# Redesigning a minibinder against a ubiquitin-like domain, swap by swap

The target is the ubiquitin-like domain-containing protein from *Sphaerosporella brunnea*, possibly a single domain of it.

Target sequence: MGKNQRSTPPDGADIVVVITAHGLIDPMTIRVPAGETLQWLCYLLAHEFGIVSDHIVFIDEEGNSLPPMNHRVANLCYHGLQYQQFPRGWGYRFEAVIDE

Starting binder, 84 residues: SARREFYRRLLRRGEVTRVRDGVEYSIRLRQVSDPDVDPDDAVVEVQLTARRVGESGARVVTERVSGRRARAEFFAFLRMGRRQ

Here is the predicted structure of the unmutated complex.
């Protein structure tokens, strides 16, 4: 059984992110523009919750911290997350936790 | 500034979707003016969509507004998803 990534994002592709959080009623599906980092997503969520972006932590489905905020969302498949299809497109699922 | 650059990128193609009570709601932004203009003064198409999951029809509302207004509508949409 070889390592199976099944697929990685095409160059320049927007990435769909399905985010859960205690502060959200339902999972939120966000289309992340190509090339954007976790920091971009963090800014969007910080604006939504009216908080300082330093207080947001991203956690994968197994409870592990995602890589630092300057990492591109497209590259999360190289950090243990599964690139997979969702109703609105291909991308990743993870949780946002507000650390305060 | 980093804030202005964030808004500029958001206005190009920001898109958020959520499902509540069997209805899929989405907002999509598309800047129709020159990408180099001030984000507050950009001309942005805002598309709001509601579709009952499993059905083919959707209600779609599209408008062109300033970048400042588009941004306000986008975050108002996000705010509806927050717990009380």

Everything said here about structure or binding was computed; none of it was measured.

## 1. R9→Y + R82→K

The first candidate changed R9, in the binder's first helix, to tyrosine and R82, in its C-terminal loop, to lysine. A note on this pair: it was predicted to weaken affinity for the target. In the starting design, R9 lay against the target's E36 and formed a salt bridge with it. R82 did the same with E48, while its side chain also hydrogen-bonded to E48's backbone and touched F49. The model did not place the new side chains confidently, so their contacts are unknown. Tyrosine has no charge to offer E36, which may be part of the cost, but the pair alone can't divide the blame. The starting design remained the current lead.

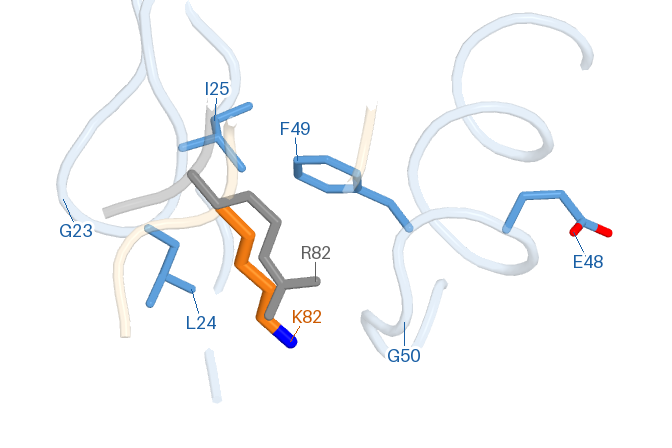
Close-up of R82→K, with the old side chain in gray, the new one in orange and target residues, including E48 and F49, in blue. Throughout, dashed lines are the polar contacts of just the one model drawn; the text counts only contacts that most of the models share.

## 2. S26→T + G81→V

Next came S26→T, on the binder's second strand, with G81→V, at the end of its second helix. With both swaps in place, the target was predicted to be engaged far worse than by the current lead. S26 had only grazed the target's R88. G81 had a firmer role, a backbone-to-backbone hydrogen bond with I25. No trustworthy placement came back for either new residue. Valine is bulkier than glycine, so it may have disturbed that close backbone contact, though this candidate didn't test it alone. The lead was unchanged.

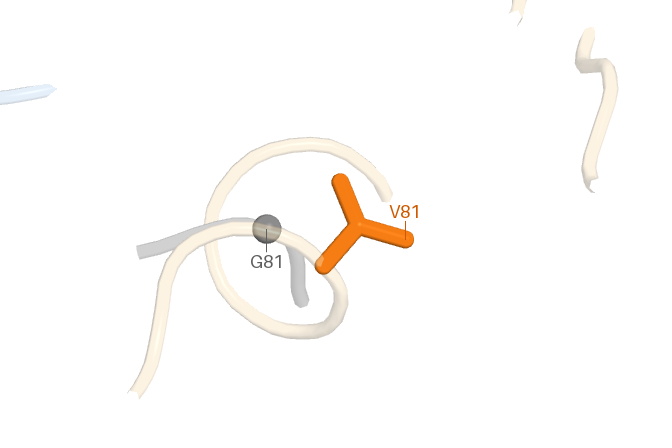
Close-up of G81→V, with no target residue close enough to be drawn.

## 3. Y7→E + G81→V + R83→A

This candidate combined Y7→E in the first helix, G81→V again, and R83→A in the C-terminal loop. For the binder carrying all three, association with the target was predicted to be strongly disfavored relative to the current lead. Y7 had made only slight contact with the target's H47, and G81 had its backbone bond to I25. R83 had done much more: its side chain hydrogen-bonded to the backbone of H22 and L24, its own backbone paired with G23, and it lay against I25. The modelled pose was too uncertain to show what replaced these contacts. Alanine has no polar group to bond with H22 or L24, a plausible part of the loss, but three swaps moved together. The starting design stayed in front.

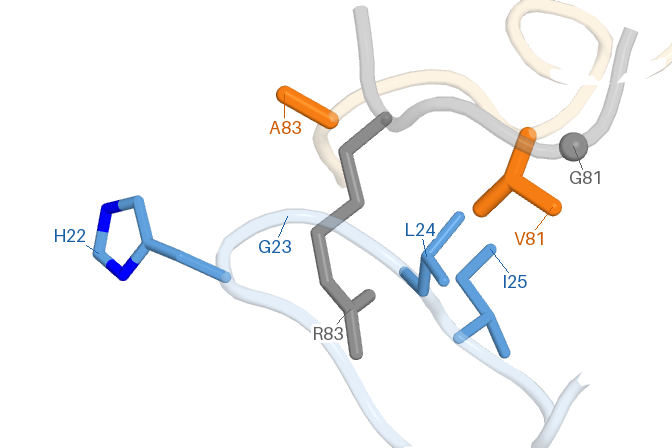
Close-up of R83→A and G81→V, with the target's H22, G23, L24 and I25 drawn.

## 4. R20→A + G81→A + R83→A

Here R20, on the binder's first strand, became alanine, as did G81 and R83. A note on this trio: it was predicted to weaken affinity for the target severely. R20 had rested on the target's I25 and formed a salt bridge with D26. G81 and R83 held the neighboring stretch, from H22 to I25, through the bonds already described. The new arrangement could not be modelled with confidence. The trio removed two positive charges, one of them paired with D26, and that may have hurt; the individual shares remain unknown. The lead did not move.

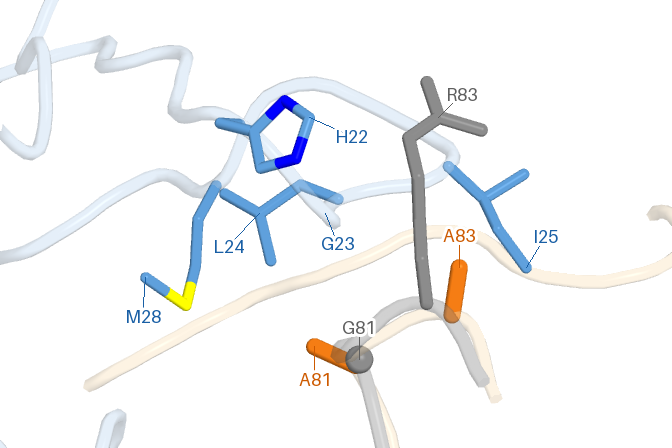
Close-up of R83→A and G81→A, with the target's H22, G23, L24, I25 and M28 drawn.

## 5. S26→T + A72→D

S26→T returned, this time with A72→D in the second helix. With these swaps in place, the target was predicted to be engaged better than by the starting design. T26 still only skimmed the target's R88, and neither A72 nor D72 had a steady target contact. Elsewhere, the binder's A2 came to rest on Y43, while R20 lost its packing on I25. These small shifts don't clearly explain the gain, and the two swaps weren't separated. The result does suggest that S26→T was not the main problem in candidate 2, which casts more suspicion on G81→V. Both swaps were carried forward in a new current lead.

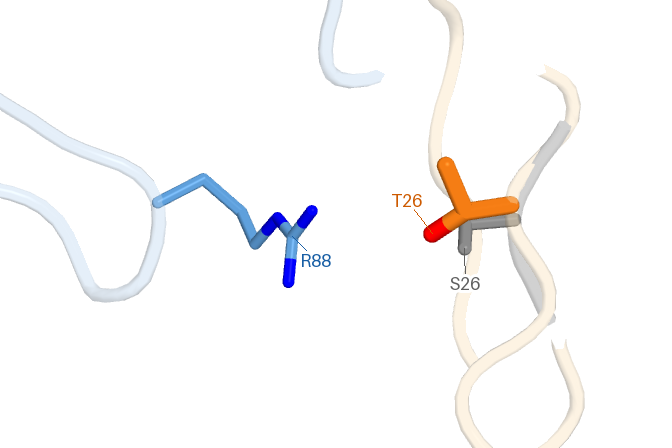
Close-up of S26→T, with the target's R88 drawn.

## 6. R13→Q + R82→H

This candidate paired R13→Q, on the first strand, with R82→H in the C-terminal loop. For the binder carrying both, association with the target was predicted to be strongly disfavored relative to the current lead. R13 had formed a salt bridge with the target's D14, and R82 had gripped E48 by charge and by a hydrogen bond to its backbone. The contacts of Q13 and H82 are unknown, because the pose was not confident. Glutamine is neutral, so it cannot replace the charge pairing with D14; that may have contributed, alongside whatever H82 did. The lead with T26 and D72 stood.

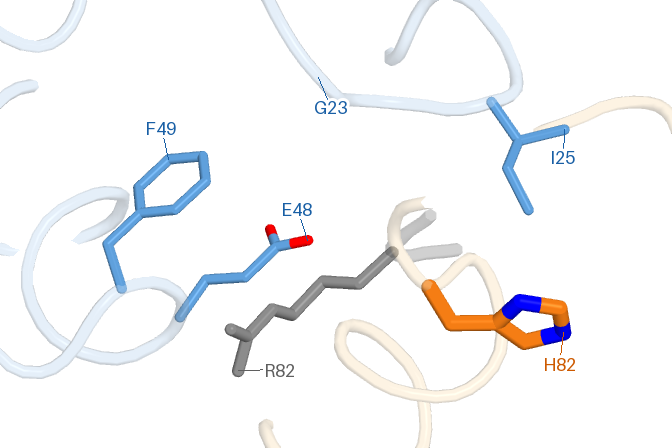
Close-up of R82→H, with the target's G23, I25, E48 and F49 drawn.

## 7. R82→K

Now R82→K was tried alone. A note on this swap: it was predicted to leave affinity for the target about as it was. K82 kept the side-chain hydrogen bond to E48's backbone and still lay against E48 and F49. The modelled salt bridge with E48 was gone, and A2 lost its contact with Y43. Lysine is also long and positively charged, which probably explains why so much of the role survived. It also hints that R9→Y was the costlier half of candidate 1, although that test used an earlier background. With no clear gain, R82 stayed in the lead.

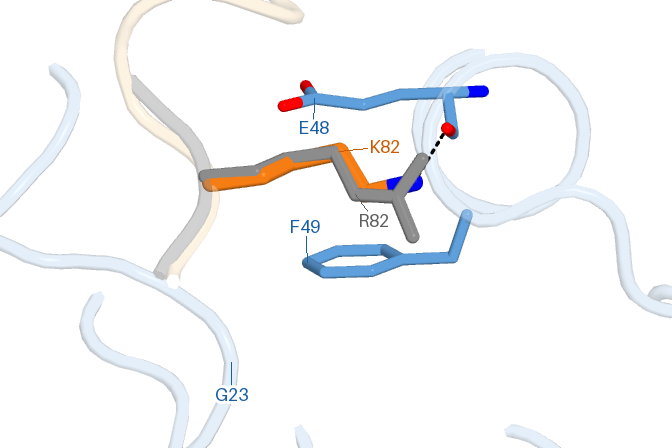
Close-up of R82→K, with the target's G23, E48 and F49 drawn.

## 8. F6→H + R83→Y

F6→H, in the first helix, was joined by R83→Y in the C-terminal loop. With both in place, the target was predicted to be engaged far worse than by the current lead. F6 had sat against the target's W40, Y43 and L44, a largely hydrophobic surface. R83 had held the H22–I25 stretch through backbone bonds and packing. The model gave no dependable picture of either replacement. Histidine is more polar than phenylalanine and so probably suits that greasy surface less well, but R83→Y may have cost just as much. The lead was kept.

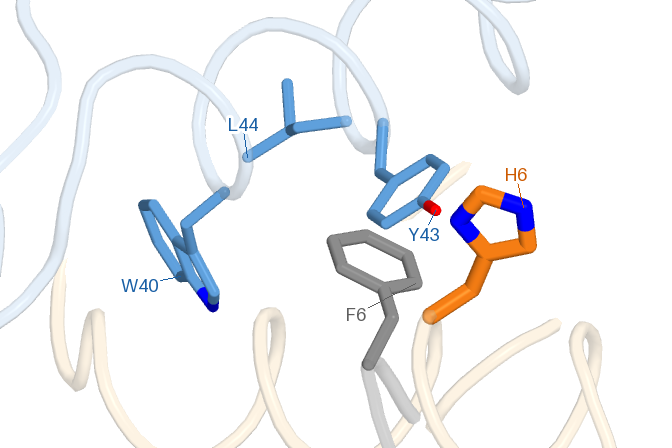
Close-up of F6→H, with the variant laid onto the earlier design's pose and the target's W40, Y43 and L44 drawn.

## 9. G14→V

The next candidate had a single swap, G14→V, on the first strand. For the binder carrying it, association with the target was predicted to be strongly favored over the current lead. G14 had no steady target contact, whereas V14 rested on W40. F75 also gained a contact with E48, and A2 lost its touch on Y43. The likely benefit is a hydrophobic side chain set against a large aromatic one, where glycine had nothing to offer. V14 joined the lead.

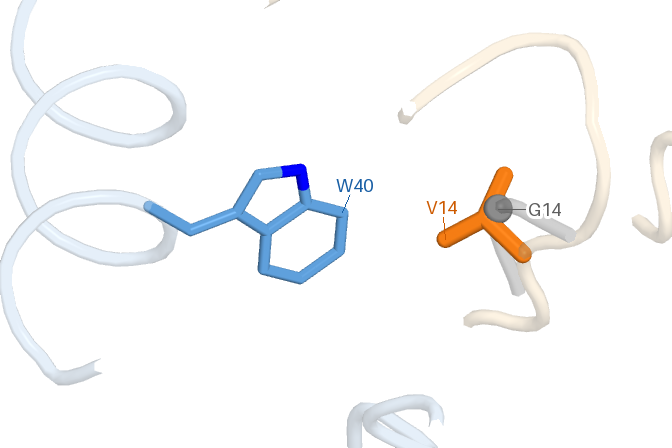
Close-up of G14→V, with the target's W40 drawn.

## 10. R13→L

R13 was tested again, this time alone and as leucine. A note on R13→L: it was predicted to weaken affinity for the target. The salt bridge with the target's D14 disappeared, and L13 lay against P33 instead. F6 also picked up H47, and L10 picked up W40, yet these extra contacts did not rescue the candidate. The simplest inference is that an uncharged side chain leaves D14 without its partner, which also fits the poor showing of R13→Q in company. R13 stayed.

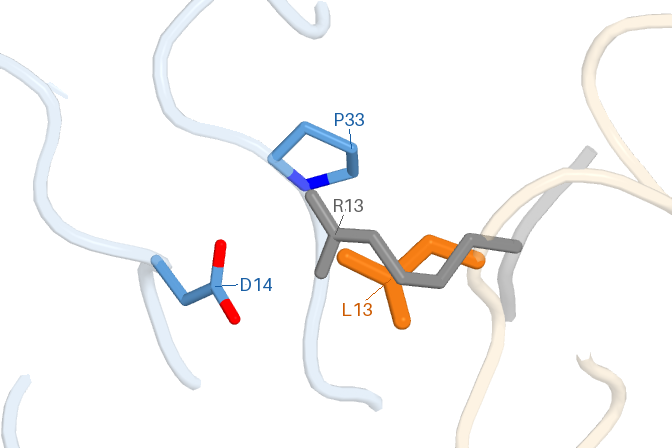
Close-up of R13→L, with the target's D14 and P33 drawn.

## 11. L10→V + E15→Q

This pair changed L10 in the first helix to valine and E15 on the first strand to glutamine. With both in place, the target was predicted to be engaged far worse than by the current lead. L10 had made only light contact with the target's W40 and L44. E15 was busier, with salt bridges to R31 and R88 and a backbone-to-backbone bond with R31. The new contacts could not be read with confidence. Glutamine lacks the negative charge that answered two arginines, a probable source of trouble, though L10→V was not ruled out. The lead was unchanged.

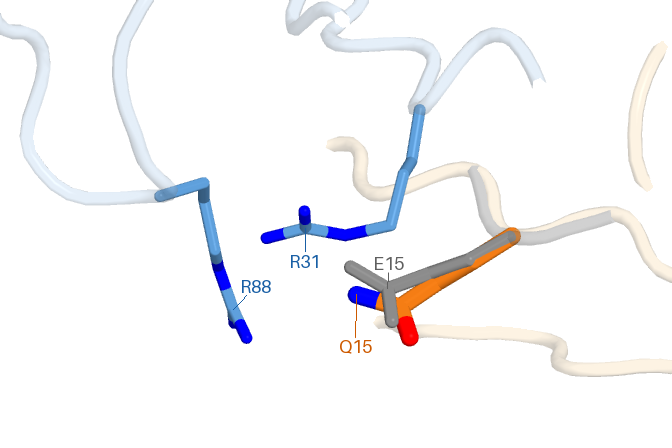
Close-up of E15→Q, with the target's R31 and R88 drawn.

## 12. V14→F + R79→Y + R83→E

Three swaps came together: V14→F on the first strand, R79→Y in the second helix and R83→E in the C-terminal loop. For the binder carrying them, association with the target was predicted to be strongly disfavored relative to the current lead. F14 left W40 for I30 and L44. R79's backbone hydrogen bond to E48 gave way to packing by Y79 on the same residue. E83 kept no steady contact at all, where R83 had bonded to H22, G23 and L24. Reversing the charge at 83 may explain that detachment, but the full loss belongs to the trio. V14, R79 and R83 were retained.

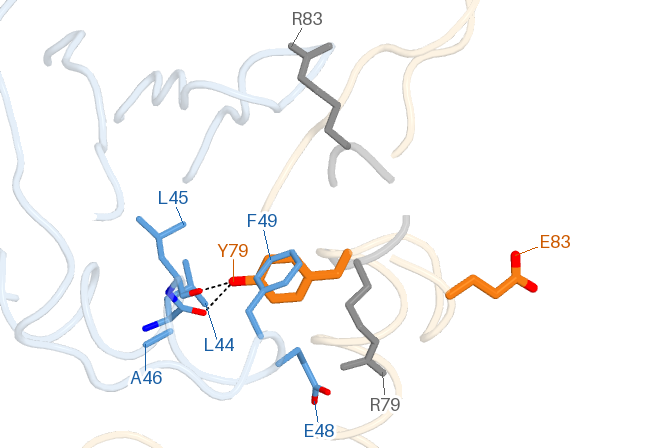
Close-up of R83→E and R79→Y, with the old binder laid onto the new pose and the target's L44, L45, A46, E48 and F49 drawn.

## 13. L10→S

L10 was then changed alone, to serine. A note on this swap: it was predicted to weaken affinity for the target severely. Locally it looked busier, since S10 hydrogen-bonded to W40 and lay against it, where L10 had only brushed W40 and L44. Elsewhere, Y7 lost a hydrogen bond to H47, F75 lost its contact with E48, and R82 lost its salt bridge with E48. A small polar side chain probably makes a poor stand-in for leucine near W40 and L44, and one new hydrogen bond did not compensate. L10 was kept.

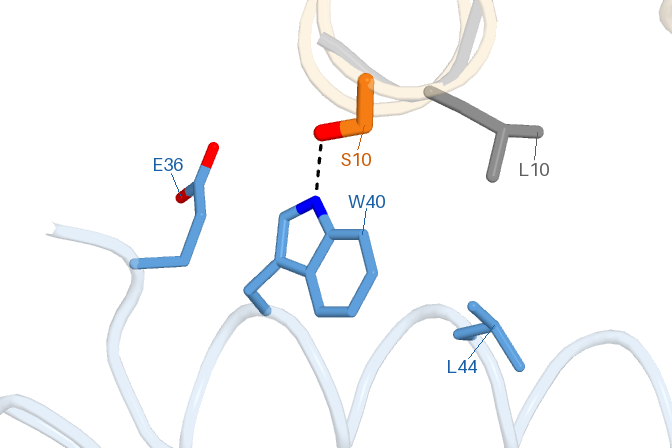
Close-up of L10→S, with the target's E36, W40 and L44 drawn.

## 14. Q47→E + G81→A

Q47→E, on the third strand, was paired with G81→A. With both in place, the target was predicted to be engaged worse than by the current lead. Residue 47 had no steady target contact before or after. A81 preserved the backbone-to-backbone bond with I25. The listed contacts therefore don't explain the drop, and neither swap can be singled out. The lead kept Q47 and G81.

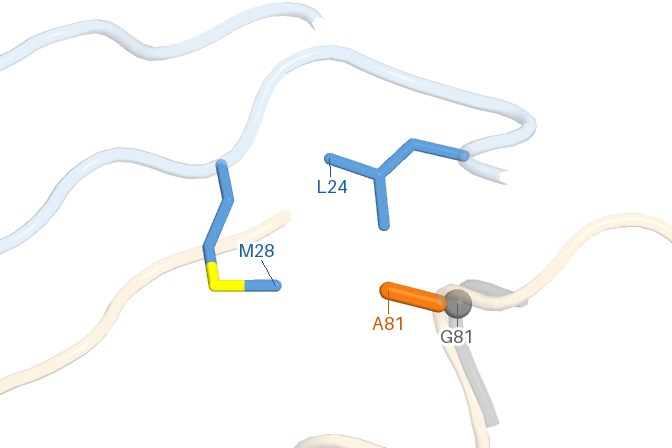
Close-up of G81→A, with the target's L24 and M28 drawn.

## 15. E73→L

E73→L put leucine in the second helix. For the binder carrying it, association with the target was predicted to be favored over the current lead. Neither E73 nor L73 had a steady target contact, so any effect was indirect. F6 gained a hydrogen bond from its backbone to W40, and L10 settled on W40, while V14 let go of it. R28 also came near R31, placing two positive charges close together. Why position 73 should trigger these changes isn't clear from the contacts. L73 was carried forward.

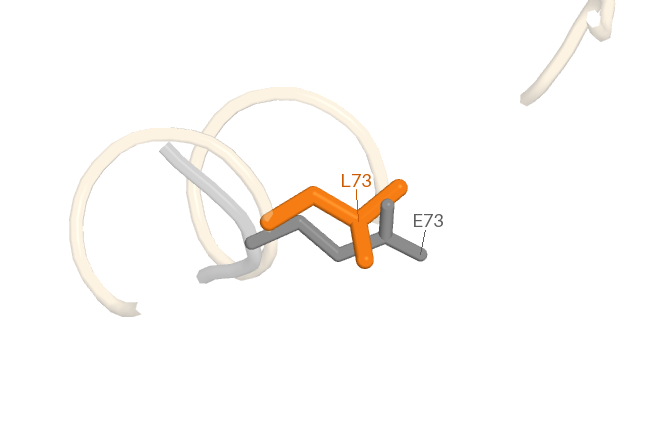
Close-up of E73→L, with no target residue close enough to be drawn.

## 16. L10→K + R28→K + L78→W

This candidate joined L10→K in the first helix, R28→K on the second strand and L78→W in the second helix. A note on the trio: it was predicted to weaken affinity for the target severely. W78 kept L78's contacts with M28, L44 and E48 and added L45 and F49. K10, however, lost W40, and F6, R9 and F75 each dropped a contact. K28 still sat near R88, like charge facing like. A charged lysine probably suits the W40 surface less well than leucine, though the trio hides each swap's share. The lead held.

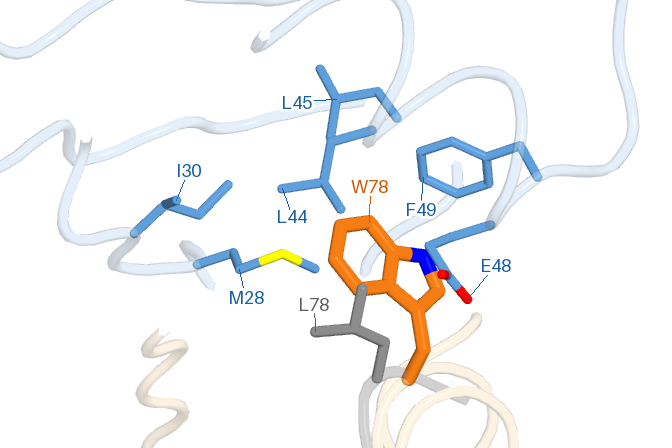
Close-up of L78→W, with the target's M28, I30, L44, L45, E48 and F49 drawn.

## 17. R18→Q + V23→I + R28→S

Three strand positions changed: R18→Q on the first, with V23→I and R28→S on the second. With these in place, the target was predicted to be engaged better than by the current lead. Residue 18 moved from a faint touch on D26 to one on M28, and residue 23 had no steady contact in either form. R28 had been crowding R31 and R88 with like charge; S28 had no steady contact. Relief of that repulsion is a reasonable explanation, even though T17 lost its hydrogen bond to R88, but the swaps weren't isolated. All three were carried forward.

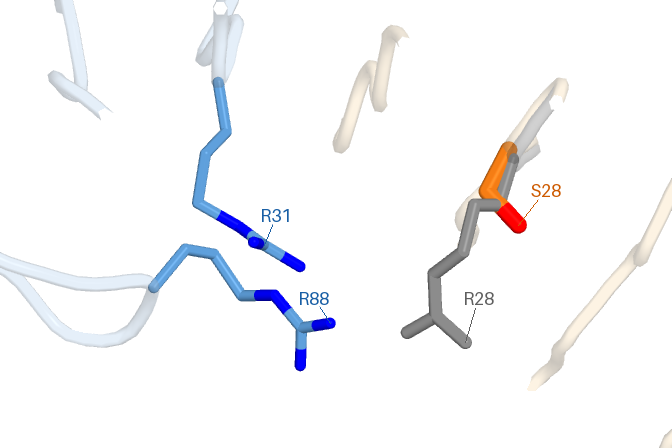
Close-up of R28→S, with the target's R31 and R88 drawn.

## 18. V19→N

V19→N, on the first strand, was tested alone. For the binder carrying it, association with the target was predicted to be about on par with the current lead. V19 and N19 both made only a slight contact with D26. So little contact on either side of the swap fits so little change. V19 stayed.

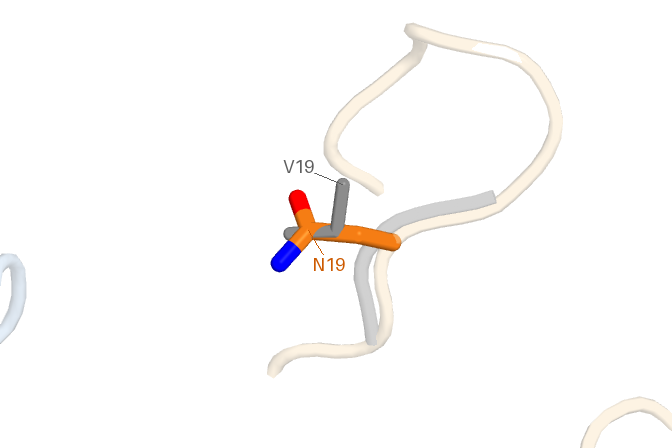
Close-up of V19→N, with no target residue close enough to be drawn.

## The overall best

The best design was the one from candidate 17, predicted to bind far better than the start. It carries G14→V, R18→Q, V23→I, S26→T, R28→S, A72→D and E73→L.

Final binder: SARREFYRRLLRRVEVTQVRDGIEYTISLRQVSDPDVDPDDAVVEVQLTARRVGESGARVVTERVSGRRARDLFFAFLRMGRRQ

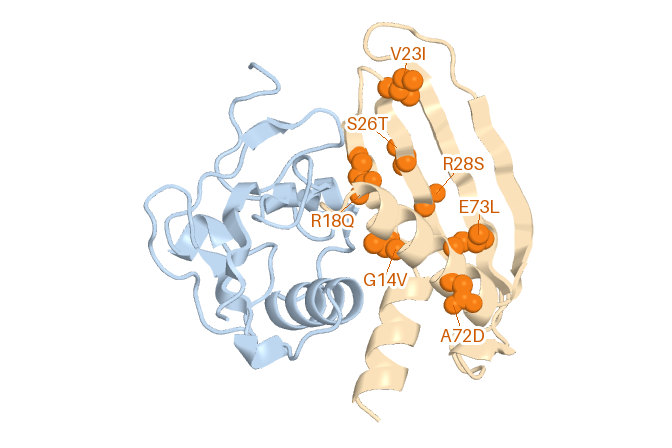
The whole final complex, with the target pale blue, the binder pale orange and the side chains that differ from the start shown as orange spheres.

## What this target wants from a binder

The predictions favor a hydrophobic face over the target's W40, Y43 and L44. In the final model, F6, L10, F74, F75 and L78 supply it. Position 10 has the clearest support: serine alone was predicted to be far worse, and valine and lysine appeared only in losing combinations. Valine at 14 was strongly favored over glycine, although its W40 contact later vanished without preventing further gains.

Around that face, charge should be matched. The predictions favor a positive side chain at 13, facing D14, and leucine there did worse. At 82, facing E48, arginine and lysine performed about equally. R9 opposite E36, and E15 and E24 opposite the target's arginines, follow the same logic, but positions 9 and 15 were changed only in company and 24 not at all. Extra positive charge near R31 and R88 looks best avoided, as the R28→S combination suggests.

At the C-terminal end, keeping G81 and R83 is the cautious choice. Every candidate that altered either was predicted to do worse, but always with other swaps alongside, so their separate importance remains unproven. Finally, more contacts did not guarantee a better prediction: L13, S10 and W78 all gained some in candidates that lost ground.